# Side-chain swaps in a minibinder against a Rhodococcus MarR regulator

The starting design was an 80-residue helical minibinder set against a MarR family winged helix-turn-helix transcriptional regulator from Rhodococcus. All structures and outcomes here came from computer prediction, not laboratory measurement.

Target: MQLLDIHHRLGLEHRTLTRTIDSALRRHGLTHAKFEILDALVSATTAMAIVPLATKLQRHWTTTSSTVERLEAQGLVTRNKNPDNRRQSLVETTARGRAVYSAAQQSLLTLIESP

Starting binder: SEEEEIEAEEANMPFPQIEKKLKRGADILAEEMPSEKARKEIYEAAERIIAKAKKEGLSFKEAIKLLDKAHKEIKKKAAQ

Predicted starting complex, target first:
């Protein structure tokens, strides 16, 4: 009985935190999945192919591909052929994508620092 | 949520879109294959899965599951 109650309380706290993070990201046109992809690309400082990107995020390549397509439609990333290996397509952030990422990151930091 | 919207779109995806996504998926998976033989096998598997999806009315999720299985087997054989 106590274990089920603890599990329930953790679930409520998790849902509240998730809602708060989603709200902050939504102001910037992002979901958690989109933010994670932007974060991975900015942190790597280099373009990445879909499979390595999905592996880094511990997500399925189809989900990663779909989210990248949506980011591309927003103009936040691009997909271009690797000039050194034309069989490979690489994902990289745009200047707008970096700006949106920085603004979103700052909003999340503000949530952590709020007493 | 966007993830829920993606999931709903995938659940109701018409065959022409399934075909397009599977061809793109084959490109994505082939990029990571170690040999021309393995790349060719990925494309051949995708063609068979597309044909099966059309004939049997497979959902996108079912078709991707088959492509993942083929990918694993081809990758394993290529490591020999």
């Amino acid at each position: 009985m106590q274990l089920l109650d603890i599990h329930h309380r953790l679930g409520l706290e998790h849902r509240t935190l998730t809602r708060t993070i989603d709200s902050a990201l939504r102001r910037h046109g992002l979901t958690h999945a989109k933010f994670e992809i932007l974060d991975a690309l900015v942190s790597a400082t280099t373009a990445m192919a879909i499979v390595p990107l999905a592996t880094k995020l511990q997500r399925h390549w189809t989900t990663t591909s779909s989210t990248v397509e949506r980011l591309e439609a927003q103009g936040l990333v691009t997909r271009n052929k690797n000039p050194d290996n034309r069989r490979q397509s690489l994902v990289e952030t745009t200047a707008r994508g970096r700006a949106v990422y920085s603004a979103a990151q700052q909003s999340l930091l503000t949530l952590i620092e709020s007493p | 949520s966007e993830e829920e919207e993606i999931e709903a779109e995938e659940a109701n995806m018409p065959f022409p879109q399934i075909e397009k996504k599977l061809k793109r998926g084959a490109d994505i998976l082939a990029e990571e294959m170690p040999s021309e033989k393995a790349r060719k096998e990925i494309y051949e598997a995708a063609e068979r899965i597309i044909a099966k999806a059309k004939k049997e009315g497979l959902s996108f999720k079912e078709a991707i599951k088959l492509l993942d299985k083929a990918h694993k087997e081809i990758k394993k054989k290529a490591a020999q």

The binder's acidic first helix faced the target's Lys34, Arg59 and Arg70. Helix 2 paired Lys21 and Arg24 with target Glu69, then ran past target Ile50, Val51 and Gln88. Helices 2 and 4 surrounded target Trp61, while helix 3 brought Arg39 close to the like-charged target Arg87. Each design below was made from the best so far, the parent sequence.

## E9Y/E31H

One would have expected E9Y/E31H to bind more weakly than the parent sequence. Binder Glu9 had formed a salt bridge with target Arg70, whereas neutral tyrosine found no steady partner. Binder His31 still rested against target Gln88 but lacked the glutamate's hydrogen bond to the backbone of target Ser89. Either loss could have mattered.

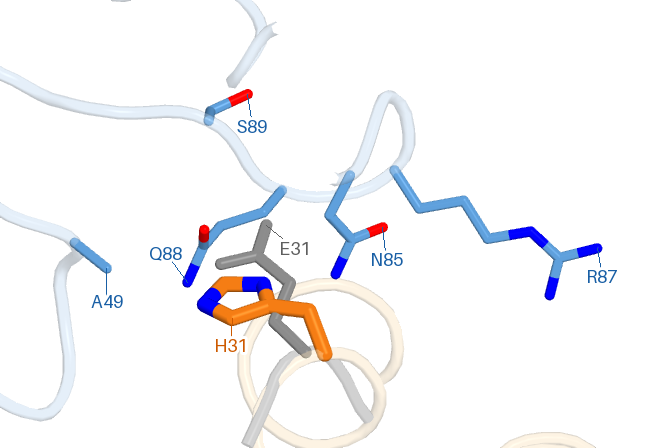
E31H beside target Gln88 and Ser89, with the old side chain gray, the new one orange and target residues blue. These views use one predicted model apiece and draw its polar contacts as dashes; the text follows the consensus of the predictions, so the two can differ.

## R24K/F60Y

The predicted grip of R24K/F60Y tightened. Binder Lys24 only grazed target Glu69, giving up the arginine's salt bridge, while Tyr60 in helix 4 brushed target Thr62, with which phenylalanine had no steady contact. Binder Glu32 also gained a hydrogen bond to target Gln88, which may have helped. Both swaps entered the parent sequence.

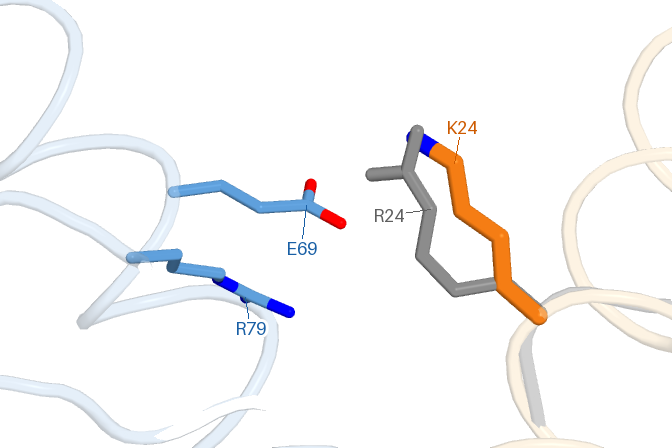
R24K with target Glu69 and Arg79.

## E10L/E31L

Relative to the parent sequence, E10L/E31L seemed to strongly disfavor complex formation in the model. Binder position 10 lost only a faint touch on target Ser66. Binder Leu31, whose side chain cannot hydrogen-bond, left target Gln88 and Ser89 for Arg86. Binder Glu32 lost its bond to Gln88 too, apparently a poor trade even though Arg39 moved away from target Arg87.

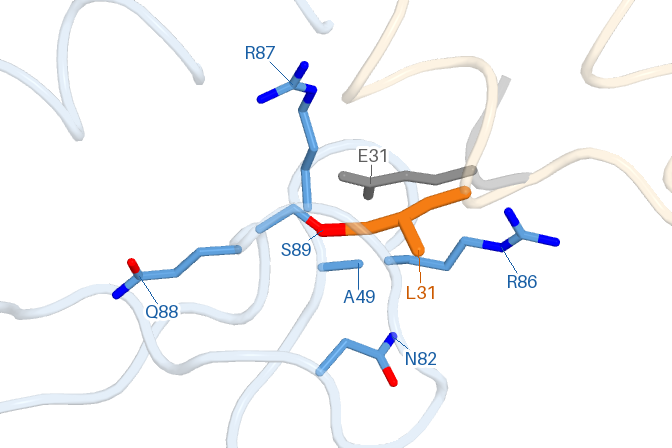
E31L with target Arg86, Gln88 and Ser89.

## L29I/D68Y

The modelled interaction suffered with L29I/D68Y, although binder Ile29 kept the leucine's contact with target Trp61. Binder Asp68 had hydrogen-bonded to target His60 and Trp61; tyrosine leaned on both but bonded only to His60. Binder His71 picked up a bond to Trp61, while Glu2 slipped off target Lys34. Perhaps the bulky ring fitted less well than a compact carboxylate.

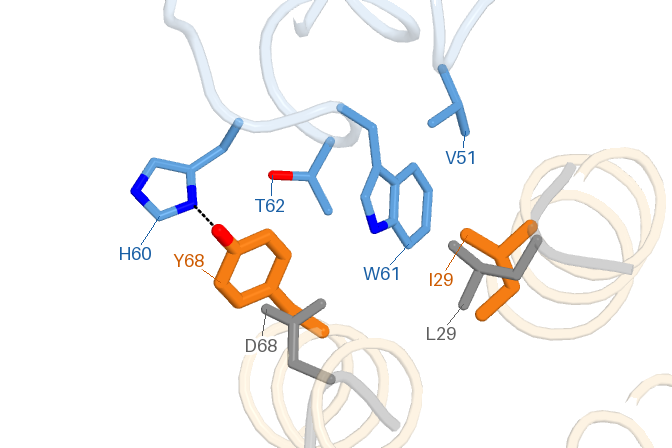
D68Y and L29I around target His60 and Trp61.

## E31L/R39V

E31L/R39V was expected to bind less tightly than the parent sequence. Binder Val39 stayed against target Arg87 without the arginine's repulsive charge. However, binder Leu31 touched target Gln88 without bonding to Ser89, and Glu32 again lost its hydrogen bond. Those polar links probably outweighed any electrostatic relief.

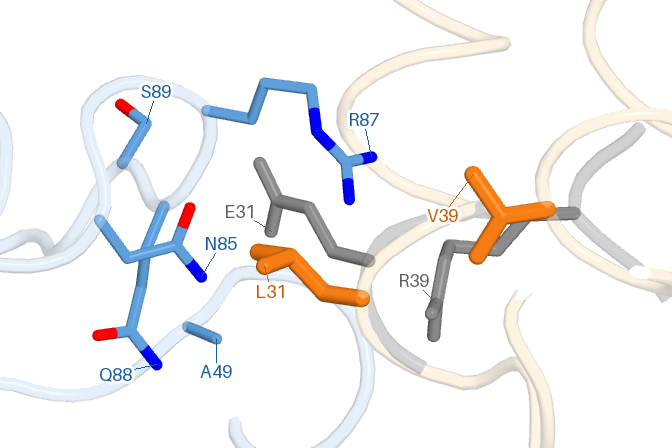
E31L and R39V near target Arg87, Gln88 and Ser89.

## I64M/L67Y

With I64M/L67Y, the computed grip loosened. Both helix 4 positions kept their partners, Met64 against target Thr62 and Tyr67 against target Trp61. Neighboring binder Asp68 lost its hydrogen bond to Trp61, suggesting that the new shapes disturbed the local fit.

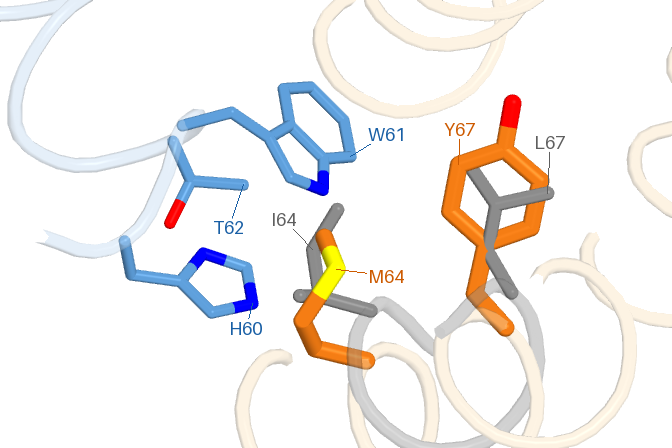
I64M and L67Y beside target Trp61 and Thr62.

## K24R/D68Y

K24R/D68Y seemed to disfavor the predicted complex heavily. The binder could not be placed reliably, so no new contacts could be read. Arg24 had been tolerated in the starting design, which cast suspicion on replacing Asp68, the partner of target His60 and Trp61, without proving it responsible.

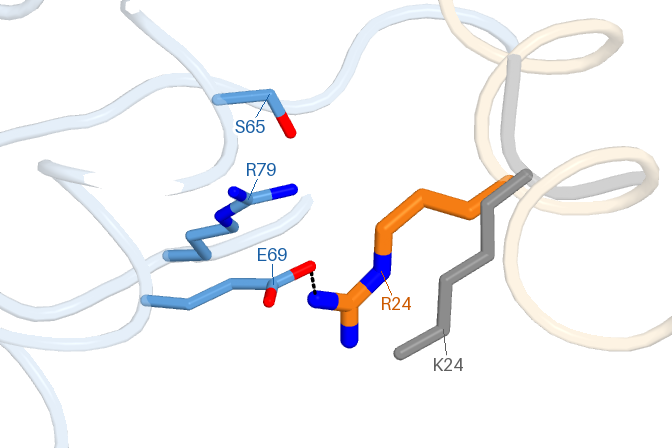
K24R with target Ser65, Glu69 and Arg79.

## E2M/K21G

The computed interaction suffered badly with E2M/K21G. Binder Met2 still lay against target Thr31 and Arg70 but lost the glutamate's hydrogen bond to Thr31 and contact with Lys34. Binder Gly21 gave up the salt bridge to target Glu69, and Glu5 lost its own to Arg70. Glycine may also have destabilized helix 2.

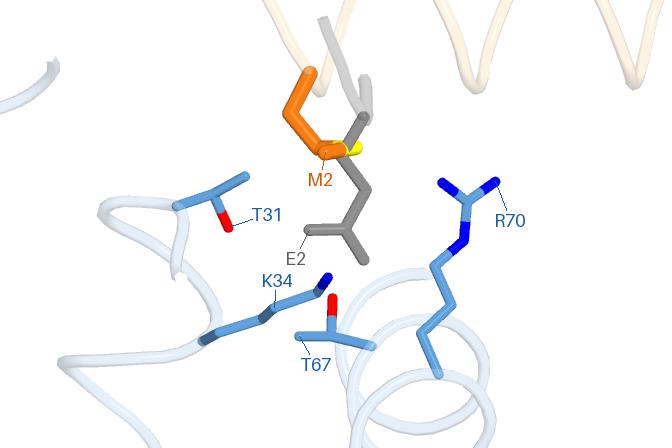
E2M among target Thr31, Lys34 and Arg70.

## E2K/L67Y

Weaker binding than the parent sequence was predicted for E2K/L67Y. Binder Tyr67 maintained contact with target Trp61, but Lys2 only skimmed target Thr31. Salt bridges vanished from binder Glu5 and Glu9 to target Arg70, and from binder Lys21 to target Glu69. A positive charge facing a basic patch plausibly pushed helix 1 away.

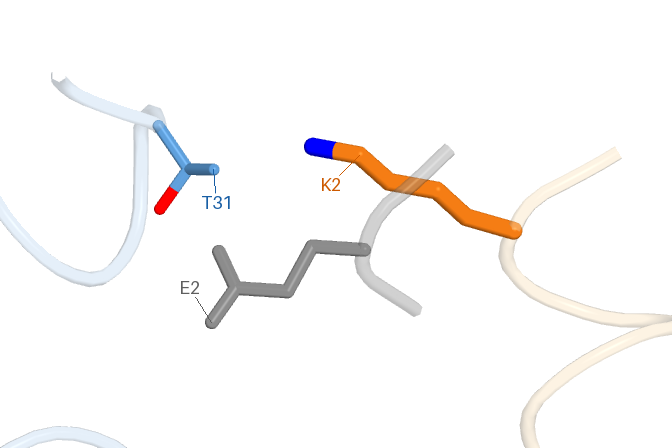
E2K near target Thr31, with the old binder overlaid on the new pose.

## E2D/G25A

The modelled grip of E2D/G25A slackened. Binder Asp2 retained the hydrogen bond to target Thr31 and formed a salt bridge with Lys34, though it left Arg70. Binder Ala25 pressed against target Trp61, which glycine had merely grazed, while binder Ile28 and Leu67 lost that ring. The added methyl may have crowded it.

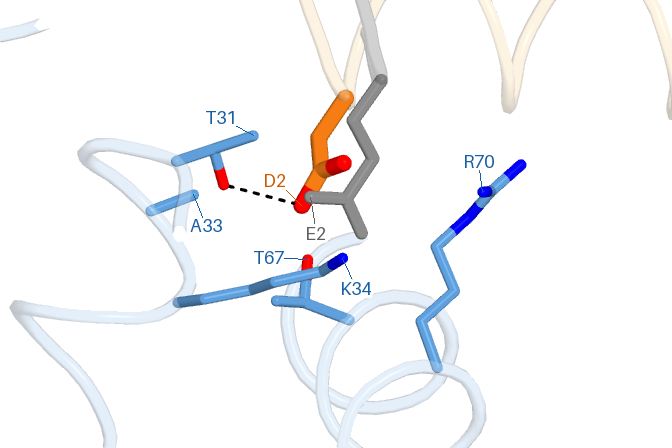
E2D with target Thr31, Lys34 and Arg70.

## E32N/D68E

Compared with the parent sequence, E32N/D68E appeared to disfavor the modelled complex. Binder Asn32 kept target Val51 but lost Pro52 and the hydrogen bond to Gln88, perhaps for lack of reach. Binder Glu68 preserved the aspartate's bonds to target His60 and Trp61 and leaned on the latter, while Leu67 lost touch with it.

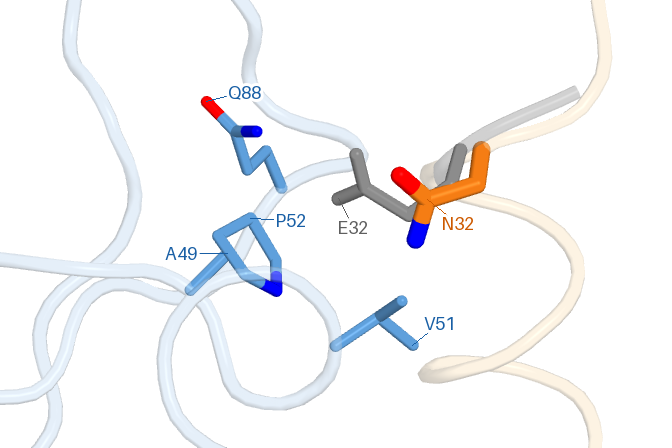
E32N near target Val51, Pro52 and Gln88.

## G25K/D68Y

The predicted interaction deteriorated sharply with G25K/D68Y, and no dependable arrangement emerged. Binder Gly25 had sat at the edge of target Trp61, where a long lysine might not fit. The design also sacrificed binder Asp68, so the causes could not be separated.

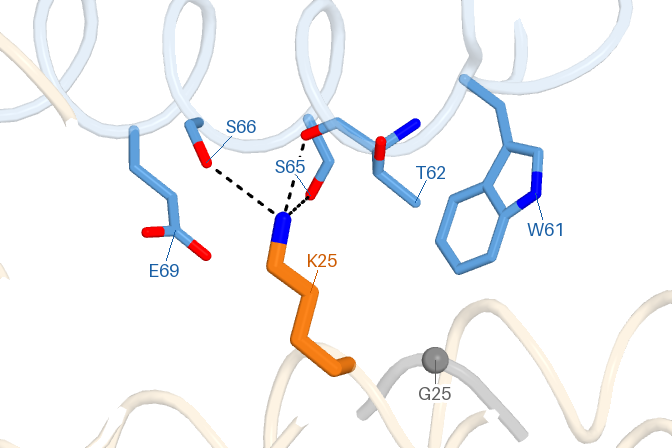
G25K with target Trp61, Thr62 and Ser65.

## E5S/E32R

One would have expected much weaker binding from E5S/E32R. Binder Ser5 reduced a salt bridge with target Arg70 to a hydrogen bond. Binder Arg32 still covered target Val51 and Pro52 but made no bond to Gln88. Shedding negative charge against this arginine-rich surface was probably costly.

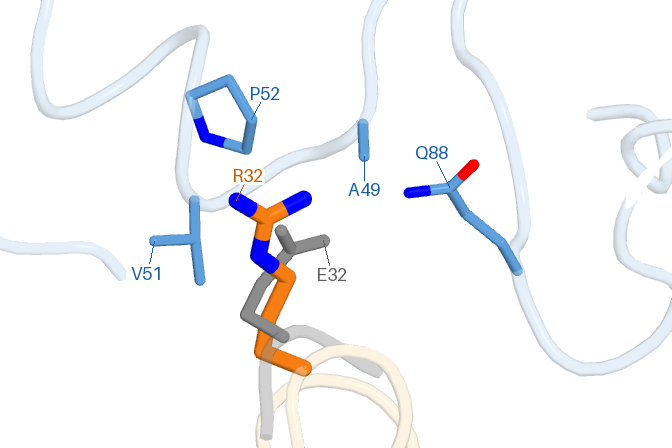
E32R beside target Val51, Pro52 and Gln88.

## E2Y/K21L

The predicted grip of E2Y/K21L loosened greatly, leaving the binder's position uncertain. The swaps removed the binder's carboxylate at target Thr31 and Lys34 and its positive partner for target Glu69. Uncharged, greasier side chains seemed poor substitutes at these polar sites.

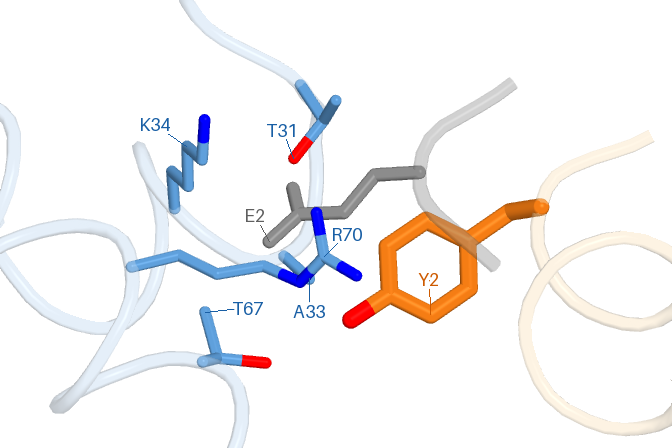
E2Y near target Thr31, Lys34 and Arg70, with the variant overlaid on the earlier design's pose.

## E36A/L67M

Relative to the parent sequence, E36A/L67M seemed to favor complex formation in the model. Binder Glu36 in helix 3 had lightly touched target Arg87, and Leu67 had rested against target Trp61. Neither replacement made steady target contact, so the contacts did not explain the gain. Both swaps were kept.

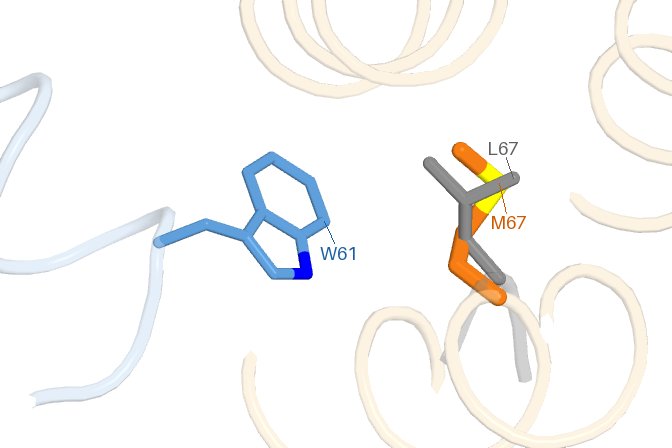
L67M with target Trp61.

## E3R/I64M

The modelled interaction suffered with E3R/I64M. Binder Arg3 abolished the salt bridge to target Arg59, as a charge reversal would suggest. Binder Met64 kept target Trp61 but lost Thr62, and Ile28 came off Trp61. Both charge and shape may have contributed.

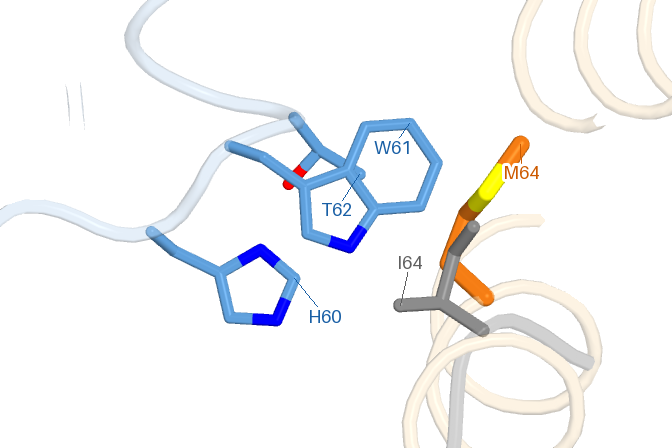
I64M beside target Trp61 and Thr62.

## E2D/H71E

E2D/H71E was expected to bind more tightly than the parent sequence. Binder Asp2 matched what glutamate did in this parent, hydrogen-bonding to target Thr31 and forming salt bridges with Lys34 and Arg70. Binder position 71 in helix 4 had no steady partner before or after. Added negative charge may have suited the basic surface, but the contacts offered no explanation. Both swaps were carried forward.

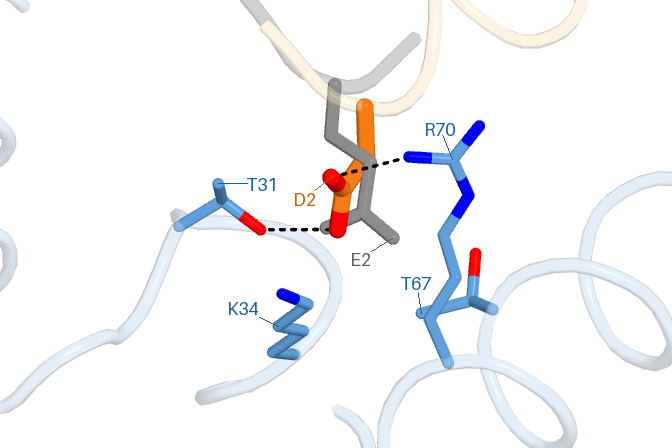
E2D among target Thr31, Lys34 and Arg70.

## The resulting design

The best design carried E2D/R24K/E36A/F60Y/L67M/H71E. It had a confidently modelled interface and was predicted to bind far better than the start.

Final binder: SDEEEIEAEEANMPFPQIEKKLKKGADILAEEMPSAKARKEIYEAAERIIAKAKKEGLSYKEAIKLMDKAEKEIKKKAAQ

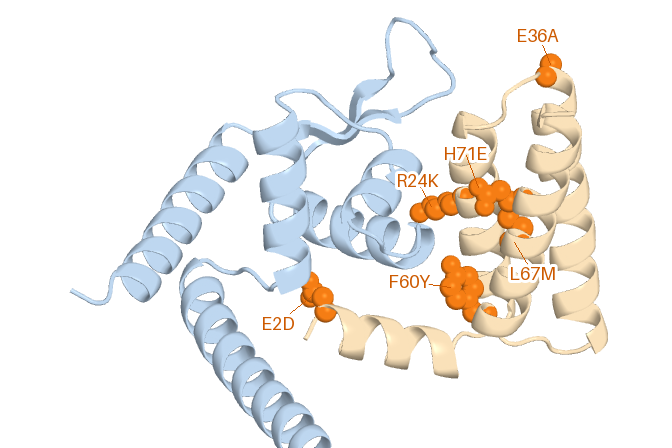
The final complex, with the target pale blue, the binder pale orange and side chains differing from the start as orange spheres.

## What this target wants

Since every design combined swaps, single-position preferences remained inferences. The predictions favored an acidic helix 1, with binder Asp2 or Glu2 at target Thr31 and Lys34, Glu3 at Arg59, and Glu5 and Glu9 at Arg70. They also favored a positive binder Lys21 opposite target Glu69.

Around target Trp61, the favored binder residues were aliphatic Ile28, Leu29 and Ile64, a tiny Gly25, and Asp68 hydrogen-bonding to both His60 and Trp61. Binder Glu31 and Glu32 supplied polar links to the target's Ser89 backbone and Gln88.

The predictions argued against neutralizing or reversing those charges, enlarging binder position 25, or placing methionine at 64 or tyrosine at 67 or 68. The designs that improved preserved the charged anchors and otherwise changed peripheral or dispensable contacts.